# Designing a minibinder for a bacterial type 11 methyltransferase

The target is methyltransferase type 11, from Bacteria.

Target sequence: MLLDPKFVLEQAQLAQGMSVTDLGAGNVGHFVIPASRIVGENGSVCAVDIQQSALSGIESRALLEGLSNIQYLQGDIERENGVNLPSSSQDIVLIVNNLGISKHKDKIASEALRLAKVSGKVVVVDWKPSGAIFGLGPKQEDRVSKEESIKLFASKNFKIDKIFNAGTSHWGFIAVRVA

Starting binder: SELKEKIIKLIRKLADEKYVGEFIKRLAKMSDSEAKEFFDTLMYLDGKSNRARRRRRRDRRRR

Predicted starting complex, target first:
């Protein structure tokens, strides 16, 4: 399996009624749409992307699927307070395929920390440095190791809760906000 | 099928040529629902790849 969003969301124990934000959601809603169905009408999903056109793509797919619990926010995840959501408001924050390509990884981790509730979870998933499938994903120079990423998140008010294999070409871990 | 042809085009675009044959073999064994899930994943990964290229160009212009 290349990257199964339902499996990843299950590892985070995403459940009905929760709030979840996808930082750098892209234009397909690969995580946003399954998350919307899991949290249900009493929960919420926020799709954050710097490109309004990407958000419009997700909105179109969500409409076709009859989903109404998704908020679409244009924002810069590489800036502190770059996402217009309250601090400590999210049960789960997703960072999928956005950490390795960023020159501002520290800023992304800090914004995720700000958004997560105390005891809330940040799910980090990205490409393995040496992928099983060459030609998919970013160039080697735009990848980041699991170990470097865990070190980054552990240097902040996070405790690393779970490490998992997110797919044949992806690693994953869950960081829990402790303060 | 029309979906599988779209998938083959994405595989040829995204994968290293030496692995294309293996992907096509896997595709031939997929049900319609498995192929749709595979297509959605490839489209997602393709979109993220294009973002990486645009982000690097933006960062260079900030210099």
């Amino acid at each position: 399996m290349l990257l199964d969003p339902k499996f990843v969301l299950e590892q985070a124990q995403l459940a009905q009624g929760m709030s979840v934000t996808d930082l750098g959601a892209g234009n397909v809603g690969h995580f946003v749409i399954p998350a919307s169905r899991i949290v249900g009408e009493n929960g919420s999903v926020c799709a954050v992307d710097i490109q309004q056109s990407a958000l419009s793509g997700i909105e179109s797919r969500a409409l076709l699927e009859g989903l109404s619990n998704i908020q679409y926010l244009q924002g810069d995840i590489e800036r502190e307070n770059g996402v217009n959501l309250p601090s400590s408001s999210q049960d789960i924050v997703l960072i999928v395929n956005n950490l390795g390509i960023s020159k501002h990884k520290d800023k992304i981790a800090s914004e995720a920390l700000r958004l997560a509730k105390v005891s809330g979870k940040v799910v980090v998933v990205d490409w393995k440095p040496s992928g099983a499938i060459f030609g998919l994903g970013p160039k080697q120079e735009d990848r980041v190791s699991k170990e470097e990423s865990i070190k980054l998140f552990a240097s902040k008010n996070f405790k690393i809760d779970k490490i998992f294999n997110a797919g044949t070409s992806h690693w994953g871990f869950i960081a829990v906000r402790v303060a | 099928s029309e979906l599988k042809e779209k998938i083959i085009k994405l595989i040829r675009k995204l994968a290293d040529e030496k692995y294309v044959g293996e992907f096509i073999k896997r595709l031939a064994k997929m049900s319609d629902s498995e192929a749709k899930e595979f297509f959605d994943t490839l489209m997602y990964l393709d979109g993220k790849s294009n973002r990486a290229r645009r982000r690097r160009r933006r960062d260079r212009r900030r210099r």

Every structure and outcome here comes from computational prediction, not from laboratory measurement.

## 1. F23W and K48F

What happens when the starting binder takes F23W in helix 2 and K48F in helix 3? The pair is predicted to strengthen binding greatly.

The starting design cannot be placed reliably on the target. Now binder W23 rests against target I133, F134 and L136 and hydrogen-bonds to the F134 backbone, while binder F48 lies against target G26 and N97. The rings plausibly anchor the binder on separate target loops, though neither can be credited alone. This variant becomes the baseline.

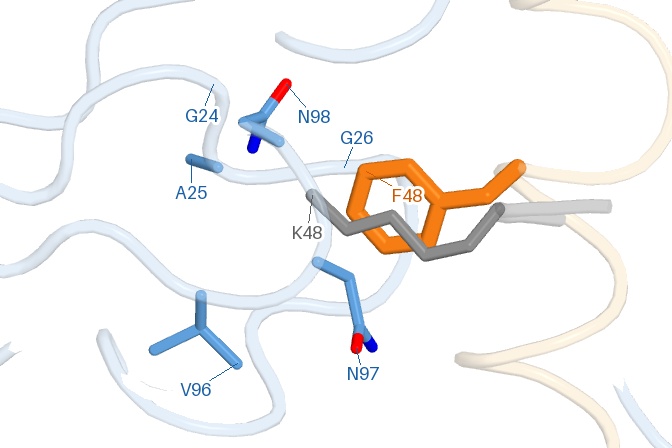
K48F near target G26 and N97, with the old side chain gray, the new one orange and target residues blue. Each close-up shows one of several predicted models, with close polar atoms joined by dashes; a bond that most other predictions lack is treated as absent in the text.

## 2. D40E and R58G

How do D40E in helix 3 and R58G in the tail fare? They are predicted to strengthen binding, and both are kept.

Binder E40 retains the salt bridge to target R61 and, probably through its extra length, also reaches V28 and hydrogen-bonds to H30. Binder G58 gives up arginine's contacts with target I50 and E78, a loss the variant tolerates.

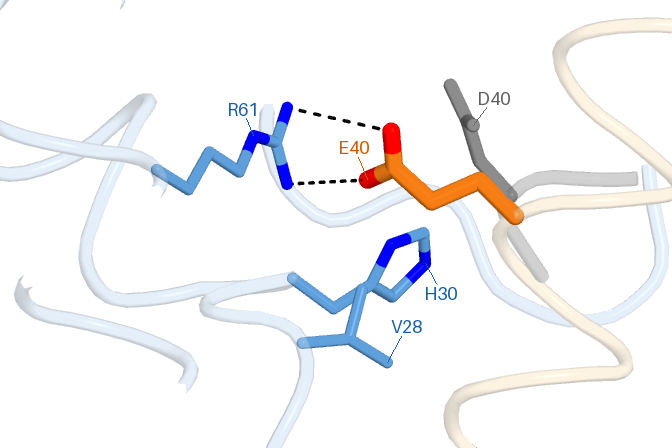
D40E beside target V28, H30 and R61.

## 3. Y19W and T41H

What about Y19W in helix 2 with T41H in helix 3? This variant is predicted to weaken binding, so the baseline stands.

Binder W19 touches target F134 and G135, as tyrosine does. Binder H41 keeps target L2 and adds hydrogen bonds to H30 and the L3 backbone, but binder Y44 loses target L3 and V96. The new bonds may come at the expense of neighboring packing.

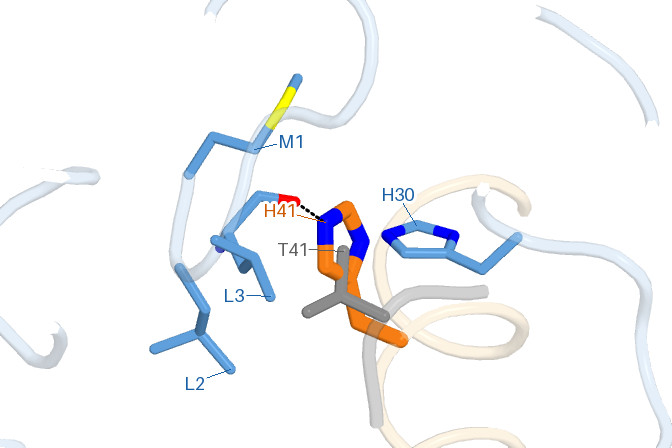
T41H with target L2, L3 and H30.

## 4. R54V and R63Y

Does anything change with R54V in helix 3 and R63Y at the tail's tip? Predicted binding stays about the same, and neither is adopted.

Binder position 54 loses a glancing contact with target Q51, while position 63 trades target I50 for a brush with Q51. Both arginines appear peripheral.

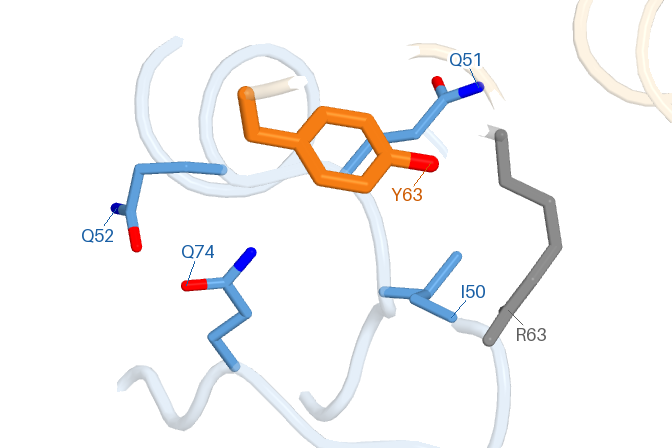
R63Y near target I50 and Q51, with the old binder overlaid on the new pose.

## 5. A15V, R51Y and D59Y

What follows from A15V in the loop after helix 1, R51Y in helix 3 and D59Y in the tail? Together they are predicted to weaken binding and are dropped.

Binder V15 touches target G135 as well as L136, and position 59 remains unengaged. Binder Y51 meets target I50 and I101 but forfeits the salt bridge to D49, a plausible cost.

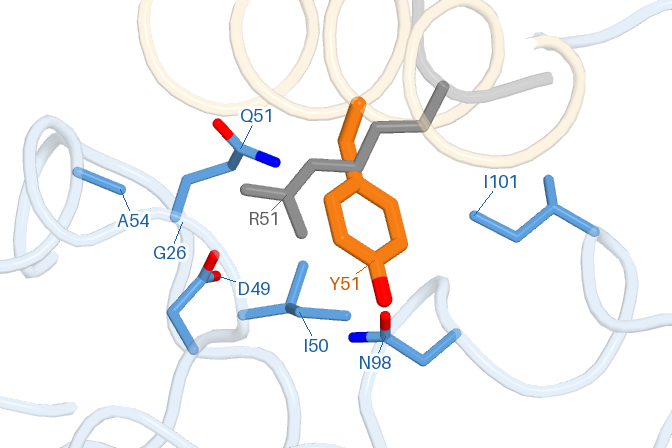
R51Y among target D49, I50 and I101.

## 6. R26M and F48K

How does the binder respond to R26M in helix 2 with the reversal F48K? The combination is predicted to weaken binding sharply and is discarded.

Binder M26 still touches target F134. Binder K48 hydrogen-bonds to the target backbone at G24 and V96 but loses the ring's contact with G26, and binder R55 loses packing against target I101. The added bonds may not repay the cost of taking a charge out of water.

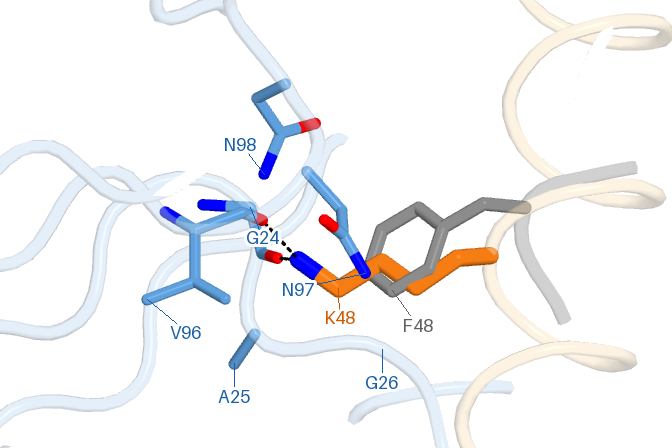
F48K beside target G24, G26, V96 and N97.

## 7. R26K and R63K

Can lysine stand in for arginine, through R26K and R63K? Predicted binding is essentially unchanged, and the baseline stays.

Binder K26 maintains contact with target F134, while binder K63 lets go of target I50. The tail's tip again seems dispensable.

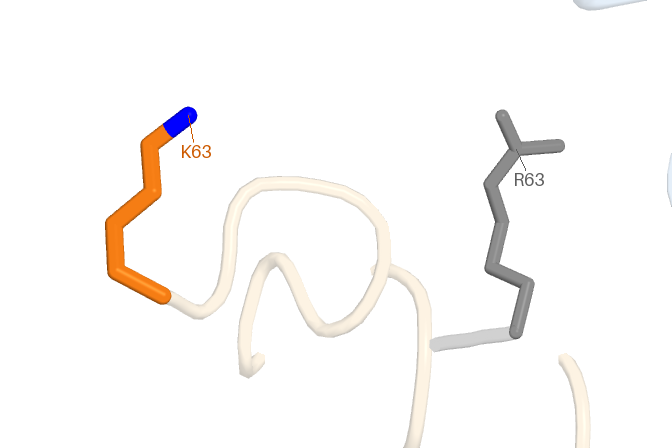
R63K, with the old binder overlaid on the new pose and no target residue close enough to draw.

## 8. A15I and Y44D

What if A15I accompanies Y44D in helix 3? These edits are predicted to weaken binding greatly and are not kept.

Binder position 15 stays on target L136. Binder Y44 nestles among target L3, V28, H30, F31 and V96, whereas aspartate reaches only V28. A short, charged side chain probably suits this largely hydrophobic pocket poorly.

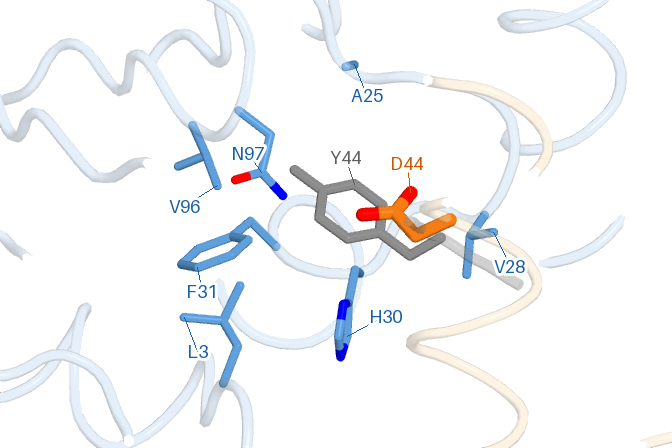
Y44D amid target L3, V28, H30, F31 and V96.

## 9. Y19H and F48K

How does F48K fare alongside Y19H? This pairing is predicted to weaken binding, leaving the baseline in place.

Binder H19 preserves contact with target F134 and G135, and binder K48 again exchanges packing on target G26 for backbone hydrogen bonds. Suspicion falls on the recurring lysine, though it is not tested alone.

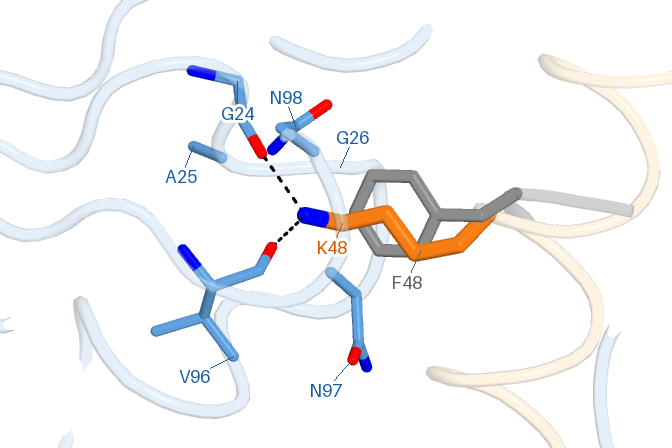
F48K with target G24, G26 and V96.

## 10. R26Q and Y44E

What do R26Q and Y44E do? They are predicted to weaken binding severely and are set aside.

Binder Q26 disengages from target F134. Binder E44 hydrogen-bonds to target H30 and N97, but tyrosine's packing is gone. Even the longer acid seems a poor substitute for the ring.

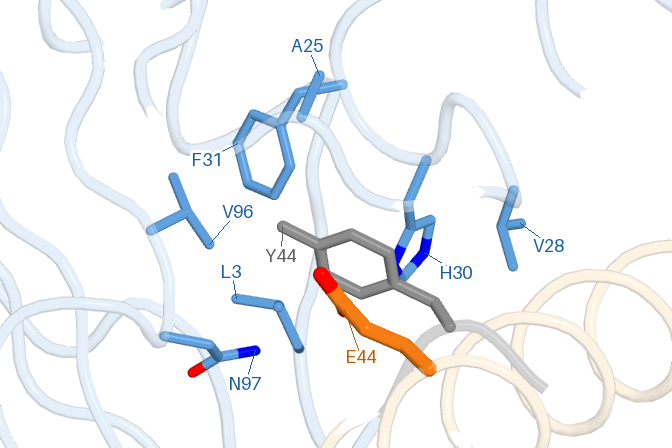
Y44E near target H30, F31, V96 and N97.

## 11. L14F and R55M

Where do L14F in helix 1 and R55M in helix 3 lead? The variant is predicted to weaken binding and is passed over.

Binder F14 touches target L136 but loses a backbone hydrogen bond to G137. Binder M55 still leans on target I101, without arginine's salt bridge to E78 or the hydrogen bonds to I101 and K103. Those polar links may matter more than packing here.

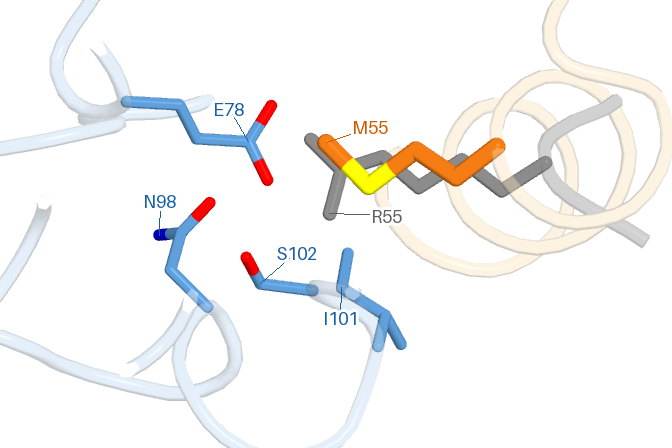
R55M beside target E78 and I101.

## 12. E40K and R55A

What is the effect of E40K with R55A? It is predicted to weaken binding, so neither edit carries forward.

Binder K40 only grazes target V28 and H30 and cannot pair with the positive R61. Binder A55 loses hold of target E78 and I101. Lost charge pairing at either site could explain the result.

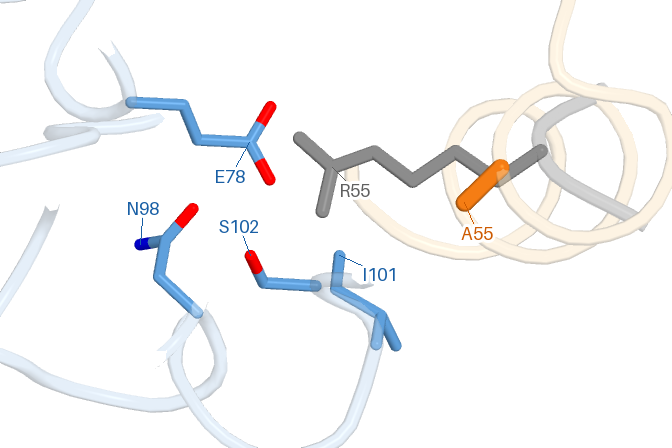
R55A with target E78 and I101.

## 13. A15V, Y19W and L45V

What happens when A15V and Y19W return with L45V in helix 3? The trio is predicted to strengthen binding and becomes the baseline.

Binder V15 adds target G135, and binder L14 gains target L136. Binder W19 stays on target F134 and G135, and binder V45, like leucine, touches target W127. These small shifts do not clearly explain the gain. A15V and Y19W each appear in an earlier rejected variant, so a combination's outcome is no verdict on each member.

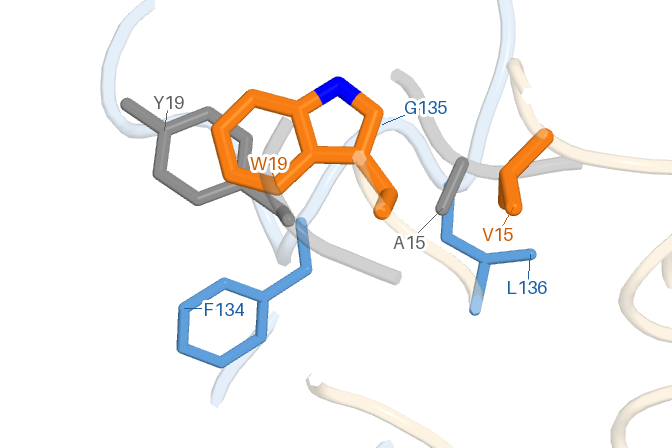
A15V and Y19W along target F134, G135 and L136.

## 14. T41L, F48K and R51E

How about T41L, F48K and R51E, all in helix 3? They are predicted to weaken binding, and the baseline holds.

Binder L41 keeps target L2, but binder K48 again loses target G26. Binder E51 touches target I101 instead of pairing with D49, whose charge it now shares. The missing ring and salt bridge are both plausible causes.

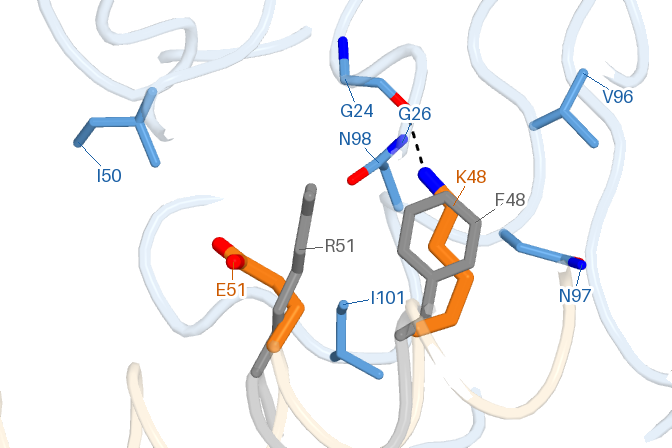
F48K and R51E near target G26, N97 and I101.

## 15. E40P and L42R

What comes of placing E40P and L42R in helix 3? The pair is predicted to weaken binding drastically and is rejected.

In the baseline, binder E40 engages target V28, H30 and R61, and binder L42 touches target L136. The variant has no dependable bound arrangement. Proline may distort the helix, and arginine may bring charge against a hydrophobic surface.

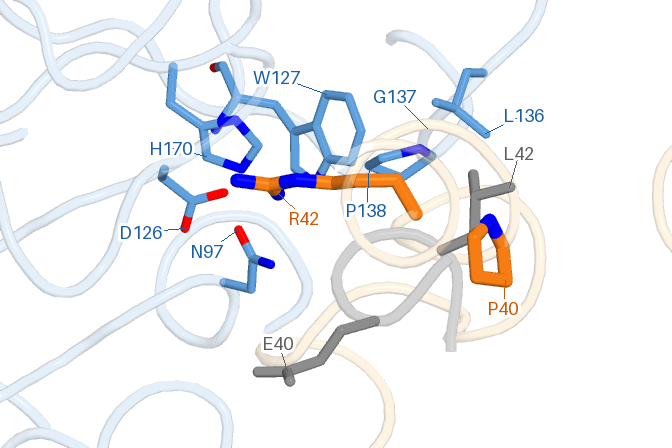
E40P and L42R overlaid on the baseline's pose, near target W127, L136 and P138.

## 16. L14M and S49L

What do L14M in helix 1 and S49L in helix 3 bring? They are predicted to strengthen binding, and both join the baseline.

Binder M14 stays on target L136. Where serine has no lasting contact, binder L49 lies against target G137 and P138, plausibly extending the nonpolar interface. Binder T41 also gains target L3 and a hydrogen bond to H30, so the benefit may be distributed.

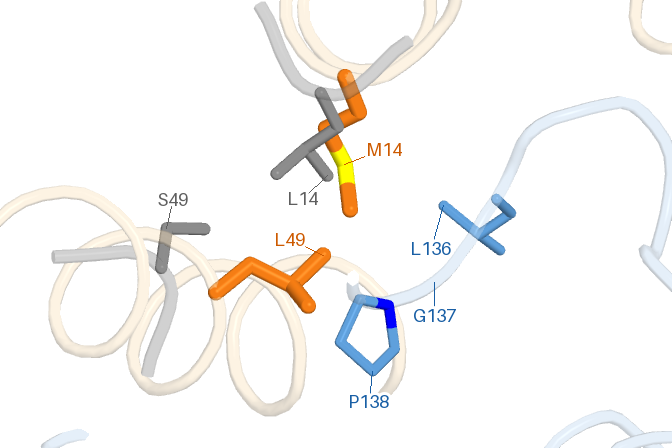
L14M and S49L beside target L136, G137 and P138.

## 17. E22S and D59Y

Does E22S in helix 2, paired with D59Y, make a difference? Predicted binding remains about level, and the baseline is retained.

Binder S22 touches target F134 as glutamate does, and binder position 59 finds no steady partner either way.

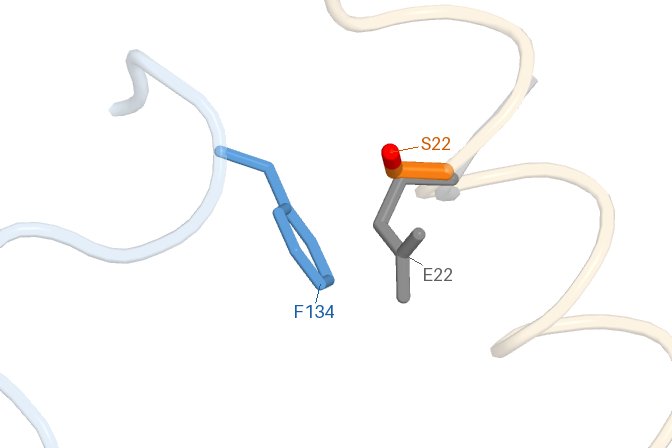
E22S next to target F134.

## What this target wants from a binder

The best design is variant 16, carrying L14M, A15V, Y19W, F23W, D40E, L45V, K48F, S49L and R58G. It has a confidently modelled interface and is predicted to bind far more strongly than the start.

Final sequence: SELKEKIIKLIRKMVDEKWVGEWIKRLAKMSDSEAKEFFETLMYVDGFLNRARRRRRGDRRRR

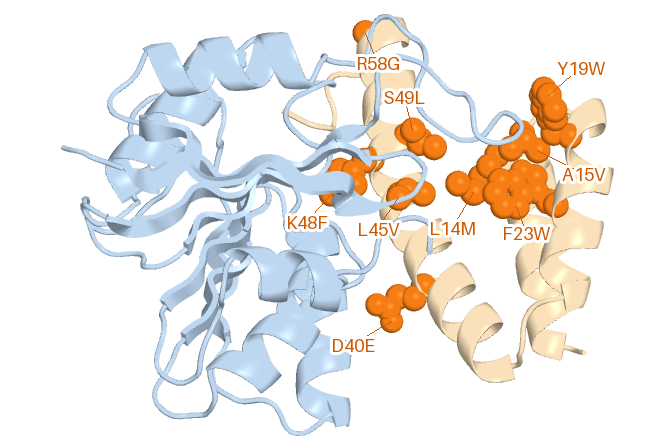
The final complex, with the target pale blue, the binder pale orange and side chains that differ from the start as orange spheres.

The predictions favor aromatic anchors: binder Y44 in the pocket around target V28, F31 and V96, binder F48 against target G26 and N97, and binder W23 on target I133, F134 and L136. They also favor nonpolar cover for the target's F134–P138 loop, supplied by binder M14, V15, W19, L42 and L49, with binder V45 on target W127.

Around this core, they favor complementary charges: binder E40 with target R61, binder R51 with target D49, and binder R55 with target E78. Binder positions 22, 54, 59 and 63 appear tolerant.

The predictions disfavor variants that put charges at binder positions 44 or 48, break those salt bridges, or combine proline at 40 with arginine at 42. New hydrogen bonds do not appear to compensate for lost aromatic packing. Because every variant combines edits, these preferences for individual positions remain inferences.